Side-chain recognition between a minibinder and a DUF3368 protein

The target is a DUF3368 domain-containing protein from Cyanophyceae, and the starting design is a helical minibinder of 84 residues. Every structure and outcome here is a computed view of the interface, not a laboratory measurement.

Target sequence: MKAISNSSILIALSRIERLELLHLRFPEGILVPQAVWREVVETGSGRPGAEEVASVSWVTVRPVGNKALVSLLRLGLDEGEAEAIALSLEEPAEAILLDEKNARRTAKRLGWEHFTFAT

Starting design: HDEDEIIEIFEKEADELFAELKALLNKTNNPKVRKAYKMFKKIQKKLKKKIKKGELSPEERADLLFMFIISIAQAILKVLDEED

Predicted starting complex, target first:
């Protein structure tokens, strides 16, 4: 099972030293858009967990092709969430990990009901 | 791992994370931590009851436990960031 993840879920699990639970749930790995990778690894450099996320082989960066969709989604969502939703239409993944209420609602309205994990 | 093993691991981790939240409440007596603790206590009770009824597939159980783990991890992190 493979998933696309946002920043906050990666940060939370990594900072409490439970990042491996994500790999256990999704053994085929995690895809992240460029905005998510930048936020977690590059902007978060020096913070607890950033090095672990950067070091694991099962987290893969994927650029989003449909930049127009990202721009439209950015009207209501953060860059990482907009890119994660747009990437989910381009990549074969079984789940999209979204913890923010507006992001989950947007994914549902666009027909991604079966790909949403939420808090 | 098969699904039964994954479920056992997630049940253990969920219990451990809930215990960590309770420990944070005991240390800080912070109103935000108390609110989170009460909410997750209620959710954990409902989750255990739903799993005990036996109406969920192994995959559905793993998903619910994983969602609980993510939610409580985010709450713990939020508390830790605010204590600086």
């Amino acid at each position: 099972m493979k998933a696309i993840s946002n920043s906050s879920i990666l940060i939370a699990l990594s900072r409490i030293e439970r990042l491996e639970l994500l790999h256990l749930r999704f053994p085929e790995g995690i895809l992240v858009p460029q905005a998510v990778w930048r936020e977690v690894v590059e902007t978060g450099s020096g913070r607890p967990g950033a090095e672990e996320v950067a070091s694991v082989s099962w987290v893969t960066v994927r650029p989003v092709g449909n930049k127009a969709l990202v721009s439209l989604l950015r009207l209501g969502l953060d860059e990482g969430e907009a890119e994660a939703i747009a990437l989910s239409l381009e990549e074969p993944a079984e789940a999209i990990l979204l913890d923010e209420k507006n992001a989950r609602r947007t994914a549902k309205r666009l027909g991604w009901e079966h790909f949403t994990f939420a808090t | 791992h098969d699904e039964d093993e994954i479920i056992e691991i997630f049940e253990k981790e969920a219990d451990e994370l809930f215990a960590e939240l309770k420990a944070l409440l005991n240390k800080t007596n912070n109103p935000k931590v108390r609110k989170a603790y009460k909410m997750f206590k209620k959710i954990q009770k409902k989750l255990k009851k739903k799993i005990k009824k036996g109406e969920l597939s192994p995959e559905e159980r793993a998903d619910l436990l994983f969602m609980f783990i993510i939610s409580i991890a985010q709450a713990i992190l939020k508390v830790l960031d605010e204590e600086d």

The binder presents its first and third helices to the target. Helix 1 lays hydrophobic side chains against target I16, L21 and L24, while its E13, E16 and E20 form salt bridges with target R18. Helix 3 covers a largely nonpolar patch that includes target I9, A12, L22 and F117, flanked by salt bridges from binder D63 to target R25 and from binder D81 to target R15.

Each candidate carries one or more replacements in the binder and is compared with the parent sequence, meaning the best design up to that point.

1. E13->Y replaces a glutamate that pairs with target R18 and rests against target L21. The predicted binding outcome, relative to the parent sequence, is a loss. The tyrosine lies against both residues and hydrogen-bonds to the target's E20, but the binder's own E20 and L17 lose their contacts with R18. The bulky ring probably disturbs the arrangement around the arginine.

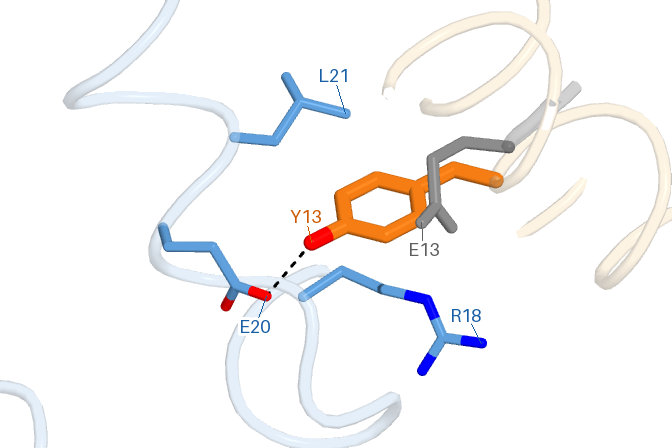
E13->Y beside target R18, E20 and L21, with the old side chain in gray, the new one in orange and target residues in blue. The close-ups each come from a single predicted structure, whose polar contacts are dashed; only those that persist from model to model count as bonds in the text.

2. L77->V shortens a helix 3 side chain that touches target I11, A12 and R15. It is predicted to enhance affinity, and the candidate becomes the parent sequence. Valine keeps A12 and R15 but gives up I11, while binder I70 gains contact with target L13. The smaller residue may let the helix settle more closely.

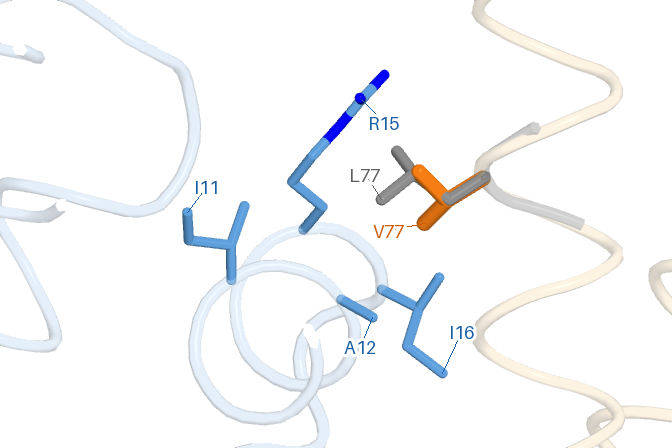
L77->V with target I11, A12, R15 and I16.

3. L17->R puts a positive charge in helix 1, where leucine rests on target I16 and R18. In the prediction, this hurts binding severely. The new arginine sits near the like charge of R18, and binder E16 and E20 lose their salt bridges to that residue. Repulsion, compounded by the loss of nonpolar packing, is the likely cause.

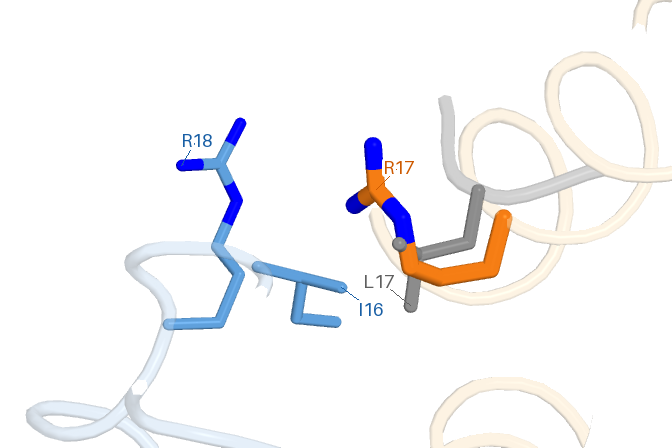
L17->R with target I16 and R18.

4. E59->Q neutralizes a helix 3 glutamate that only grazes target R25. It appears to have no effect on modelled binding, so the parent sequence stands. Glutamine brushes target M1 and R25, while binder F10 and I70 lose contact with target L24 and L13, respectively. The charge at this position seems to contribute little.

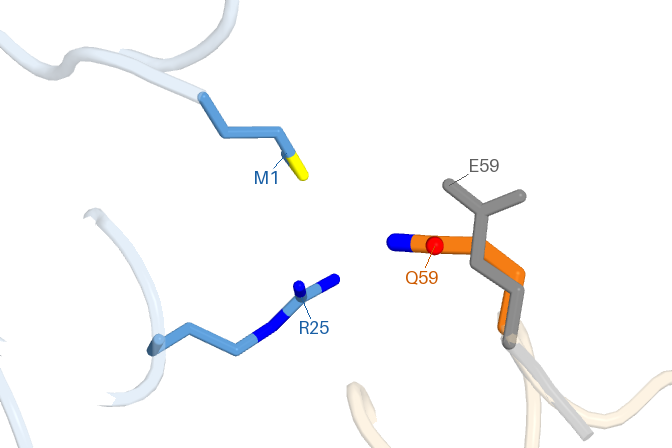
E59->Q with target M1 and R25.

5. I6->D exchanges a helix 1 isoleucine lying against target L24 for a small acid. Predicted affinity is essentially unaltered. Aspartate still reaches L24, although binder Q74 loses a contact with target T119. The position is probably exposed enough for a charge to remain solvated.

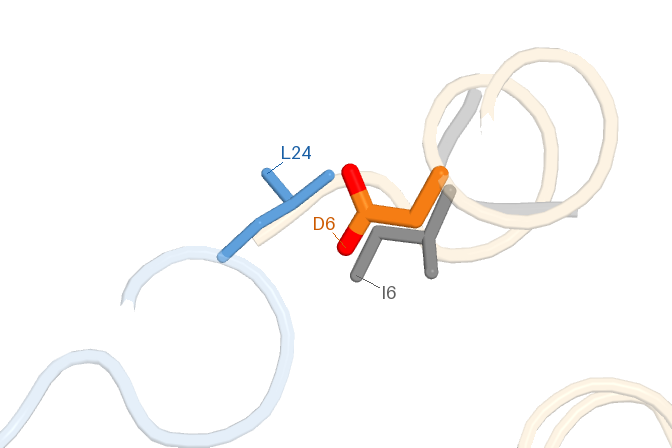
I6->D with target L24.

6. I6->K and E20->M together change the residue against target L24 and an acid paired with target R18. The computed binding outcome is a wash. Lysine maintains the L24 contact, plausibly through its methylene groups, whereas methionine hardly reaches R18. Binder E13 and E16 may be sufficient partners for that arginine.

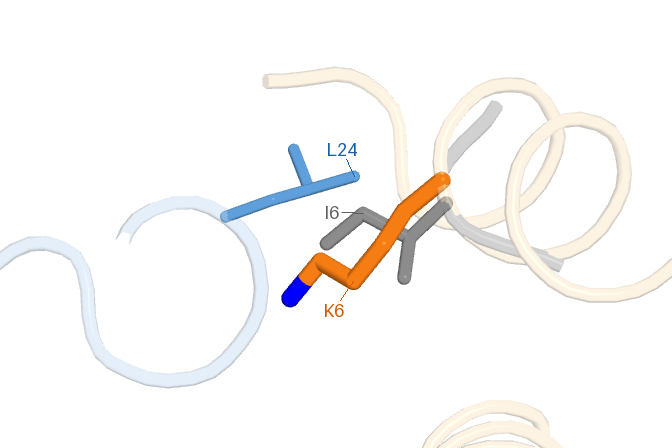
I6->K with target L24.

7. S71->N lengthens a polar helix 3 residue that scarcely reaches target A118. Compared with the parent sequence, it is predicted to raise affinity, and it is carried forward. Asparagine forms a hydrogen bond to the backbone of A118. Its amide apparently spans a gap to this target loop that the serine hydroxyl cannot.

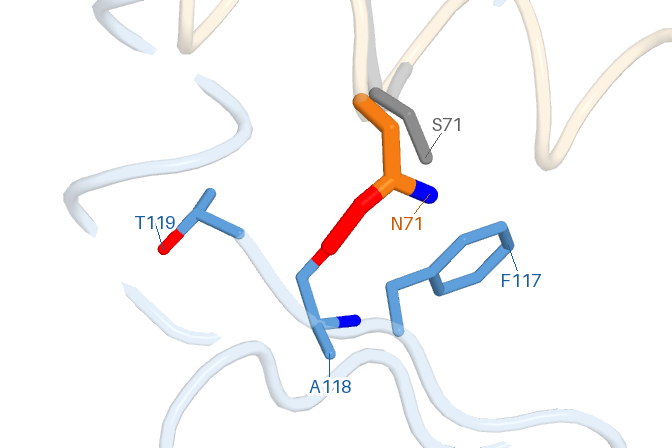
S71->N with target F117, A118 and T119.

8. N71->V substitutes a branched, nonpolar side chain for the amide bonded to target A118. Evaluated in the model, the replacement hurts binding, so asparagine stays. Valine makes only glancing contact with A118, and its side chain cannot hydrogen-bond. Taken with the serine result, this suggests that the bond to the backbone gives the position its value.

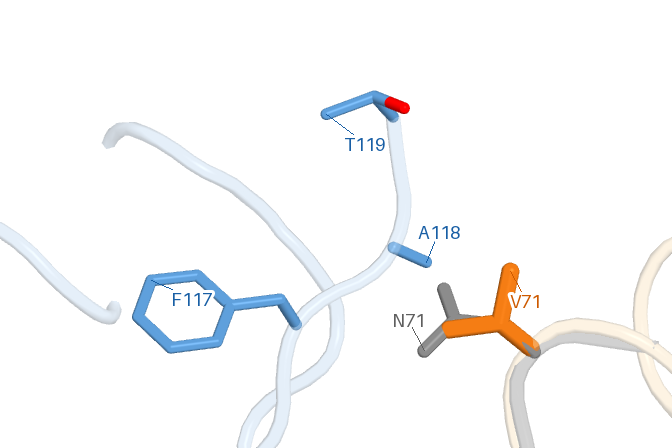
N71->V with target F117, A118 and T119.

9. M67->F introduces an aromatic ring into helix 3, where methionine lies against target F115 and F117. The change appears to leave predicted binding where it was. Phenylalanine meets the same partners and seems to offer them nothing beyond what the flexible methionine already provides.

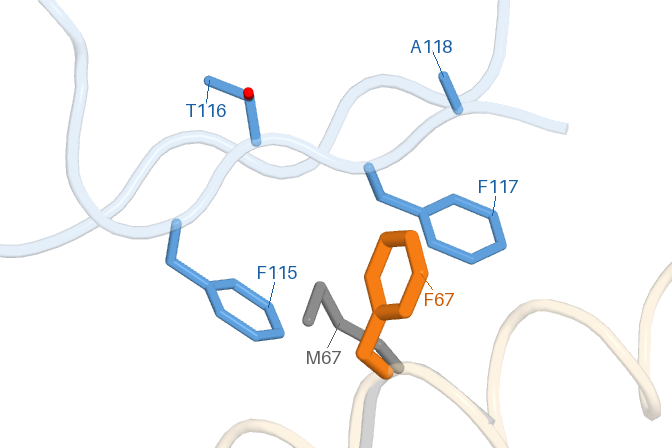
M67->F with target F115, T116, F117 and A118.

10. E20->Q turns a binder acid that pairs with target R18 into a neutral amide of similar size. Expected affinity is unchanged. Glutamine has little contact with R18, while binder E13 adds packing against it. The neighboring acids plausibly cover for the missing salt bridge.

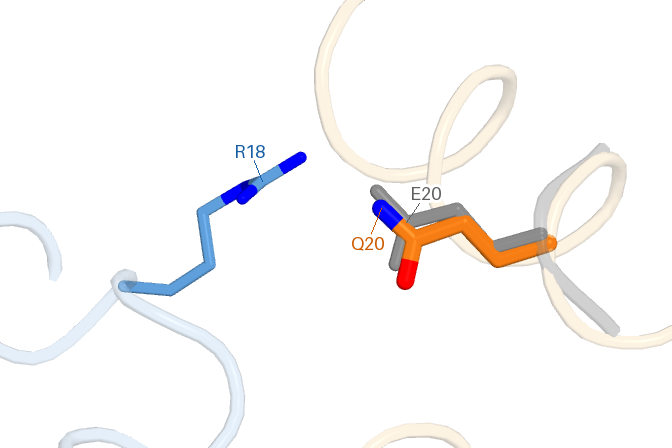
E20->Q with target R18.

11. F66->L exchanges a helix 3 ring that sits among target L21, L22, R25, F26 and F115 for a smaller aliphatic group. The predicted binding outcome is a gain, and the replacement joins the parent sequence. Leucine contacts target L22, R25 and F117. It may fit this pocket with less strain, though the contacts alone do not explain the improvement.

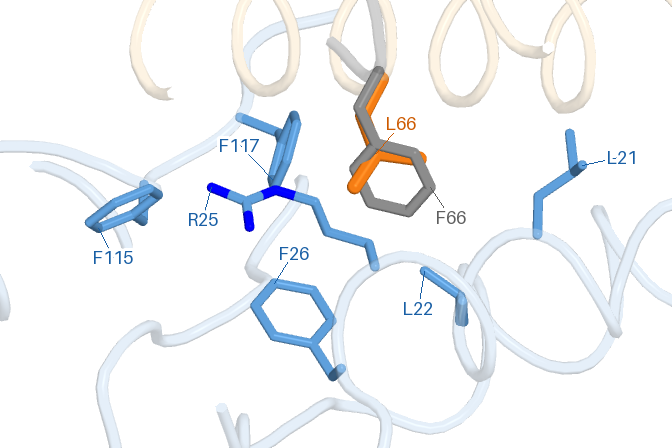
F66->L with target L21, L22, R25, F26, F115 and F117.

12. E20->D shortens the binder side chain paired with target R18 while keeping its charge. It is predicted to preserve affinity. Aspartate falls short of a salt bridge, and binder I76 loses contact with target I16. Once more, this particular ion pair looks dispensable.

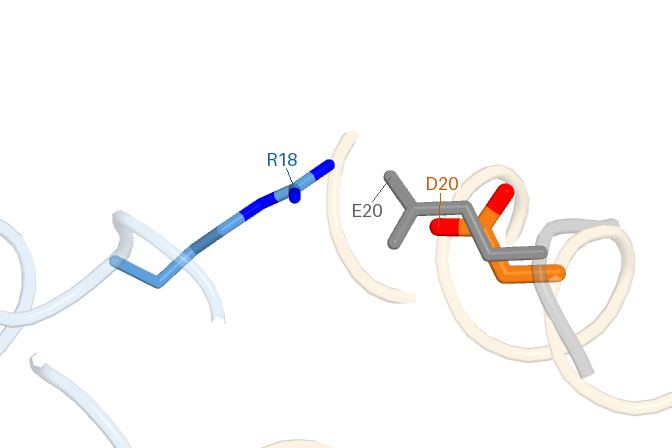
E20->D with target R18.

13. M39->K changes a helix 2 residue with no stable target contact, and Q74->L replaces a helix 3 glutamine that touches and hydrogen-bonds to target D99. Together they help modelled binding, and both are carried forward. Lysine only skims target T119. Leucine forgoes the hydrogen bond but nestles against target I9, A12 and D99, while binder A73 gains contact with A12. The broader nonpolar packing is a plausible explanation, but the contributions of the two replacements cannot be separated.

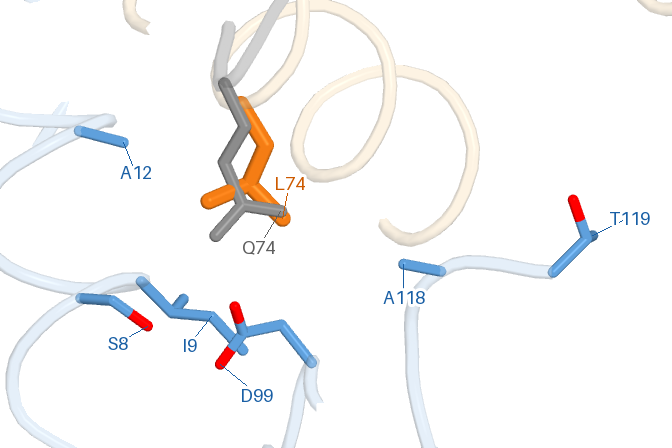
Q74->L with target S8, I9, A12, D99, A118 and T119.

14. M67->N places a short amide where methionine meets target F115 and F117. It appears to make no difference to computed binding. Asparagine retains F117, loses F115 and hydrogen-bonds to the backbone of target A118. The polar gain may roughly offset the lost packing.

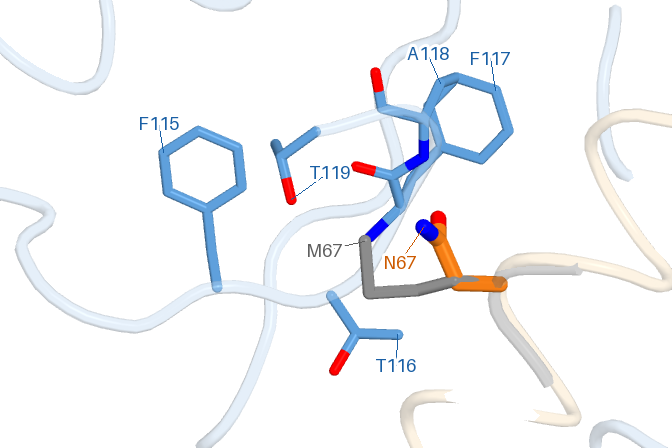
M67->N with target residues F115 through T119.

15. E13->A and E20->M replace binder acids that both pair with target R18, the former also touching target L21. Predicted affinity stays level with that of the parent sequence. Alanine has only marginal contact with R18 and L21, methionine grazes target I16, and binder A73 parts from target A12. Binder E16 and L17 may engage R18 adequately, which suggests that the earlier tyrosine at position 13 suffers more from its bulk than from its lack of charge.

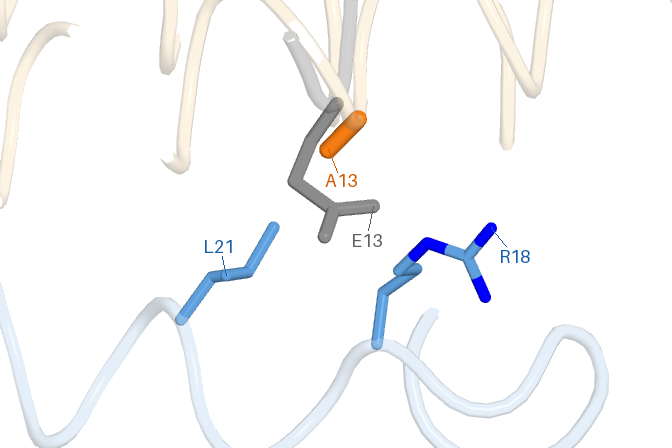
E13->A with target R18 and L21.

16. E5->R reverses a helix 1 charge that has no lasting target contact, while M67->N again replaces the methionine against target F115 and F117. The expected outcome for binding is neither gain nor loss. Arginine stays clear of the target, asparagine touches F117 without the backbone hydrogen bond seen earlier, and binder H1 leaves target L24. That hydrogen bond therefore seems an unreliable feature of position 67.

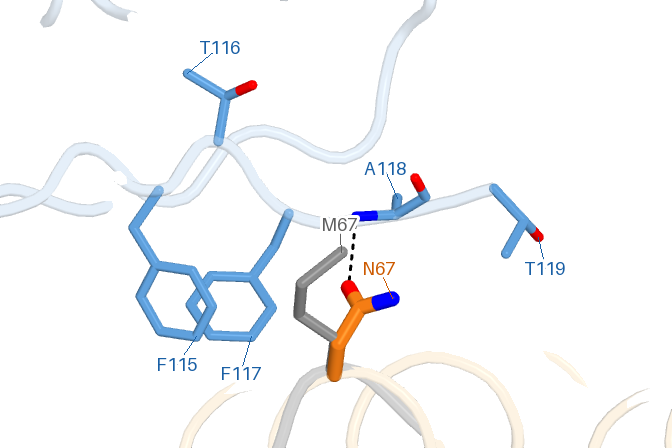
M67->N, made alongside E5->R, with target residues F115 through T119.

17. Q44->Y installs an aromatic residue at a helix 2 position that makes no persistent contact with the target. It is predicted to maintain affinity. Tyrosine finds no target partner either, so the position presumably lies too far from the interface to matter.

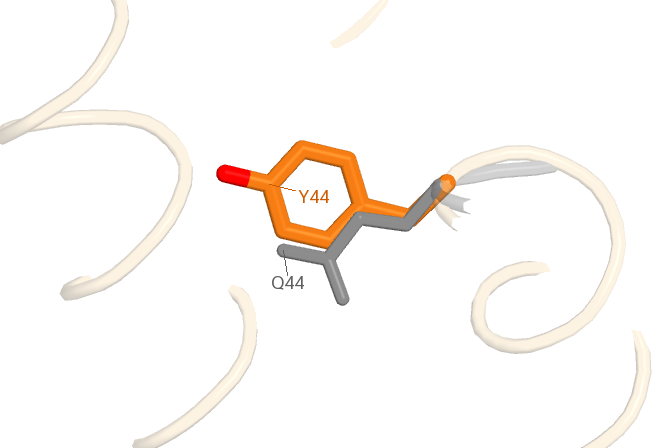
Q44->Y, with no target residue near enough to be drawn.

18. D81->E lengthens the helix 3 acid that pairs with target R15. In the model, it neither helps nor hurts binding. Glutamate keeps the salt bridge, and binder L80 gains contact with R15. The flexible arginine can probably accommodate either length of acid.

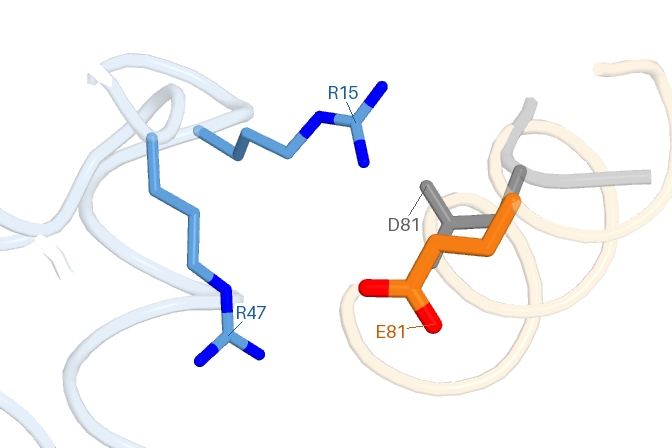
D81->E with target R15 and R47.

The best design is candidate 13, which carries M39->K, F66->L, S71->N, Q74->L and L77->V. It is predicted to bind far better than the starting design, and its interface is modelled with confidence.

Final design: HDEDEIIEIFEKEADELFAELKALLNKTNNPKVRKAYKKFKKIQKKLKKKIKKGELSPEERADLLLMFIINIALAIVKVLDEED

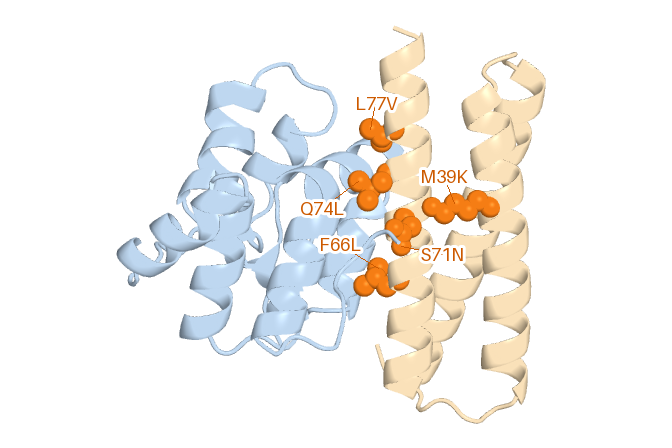
The final complex, with the target in pale blue, the binder in pale orange and the side chains that differ from the start as orange spheres.

For this target, the predictions favor a binder whose third helix presents compact aliphatic side chains to the nonpolar patch. Leucine is preferred to phenylalanine at binder position 66, near target L22, and valine to leucine at position 77, near target A12, with binder I69, I70 and A73 filling the space between. Leucine at position 74 fits this pattern, although it is supported only in combination with lysine at position 39. Position 71 does best with asparagine, whose amide reaches the backbone of target A118, and less well with serine or valine.

Around this core, the favored design sets acids against target R15, R18 and R25, though not every salt bridge is needed. Binder position 20 accepts several side chains, and position 81 takes either acid. Positions 6, 44, 59 and 67 also tolerate the replacements tried, without predicted benefit. The surroundings of target R18 call for the most care: the predictions favor keeping a nonpolar leucine at binder position 17, avoiding a bulky ring at position 13 and, above all, avoiding a positive charge at position 17.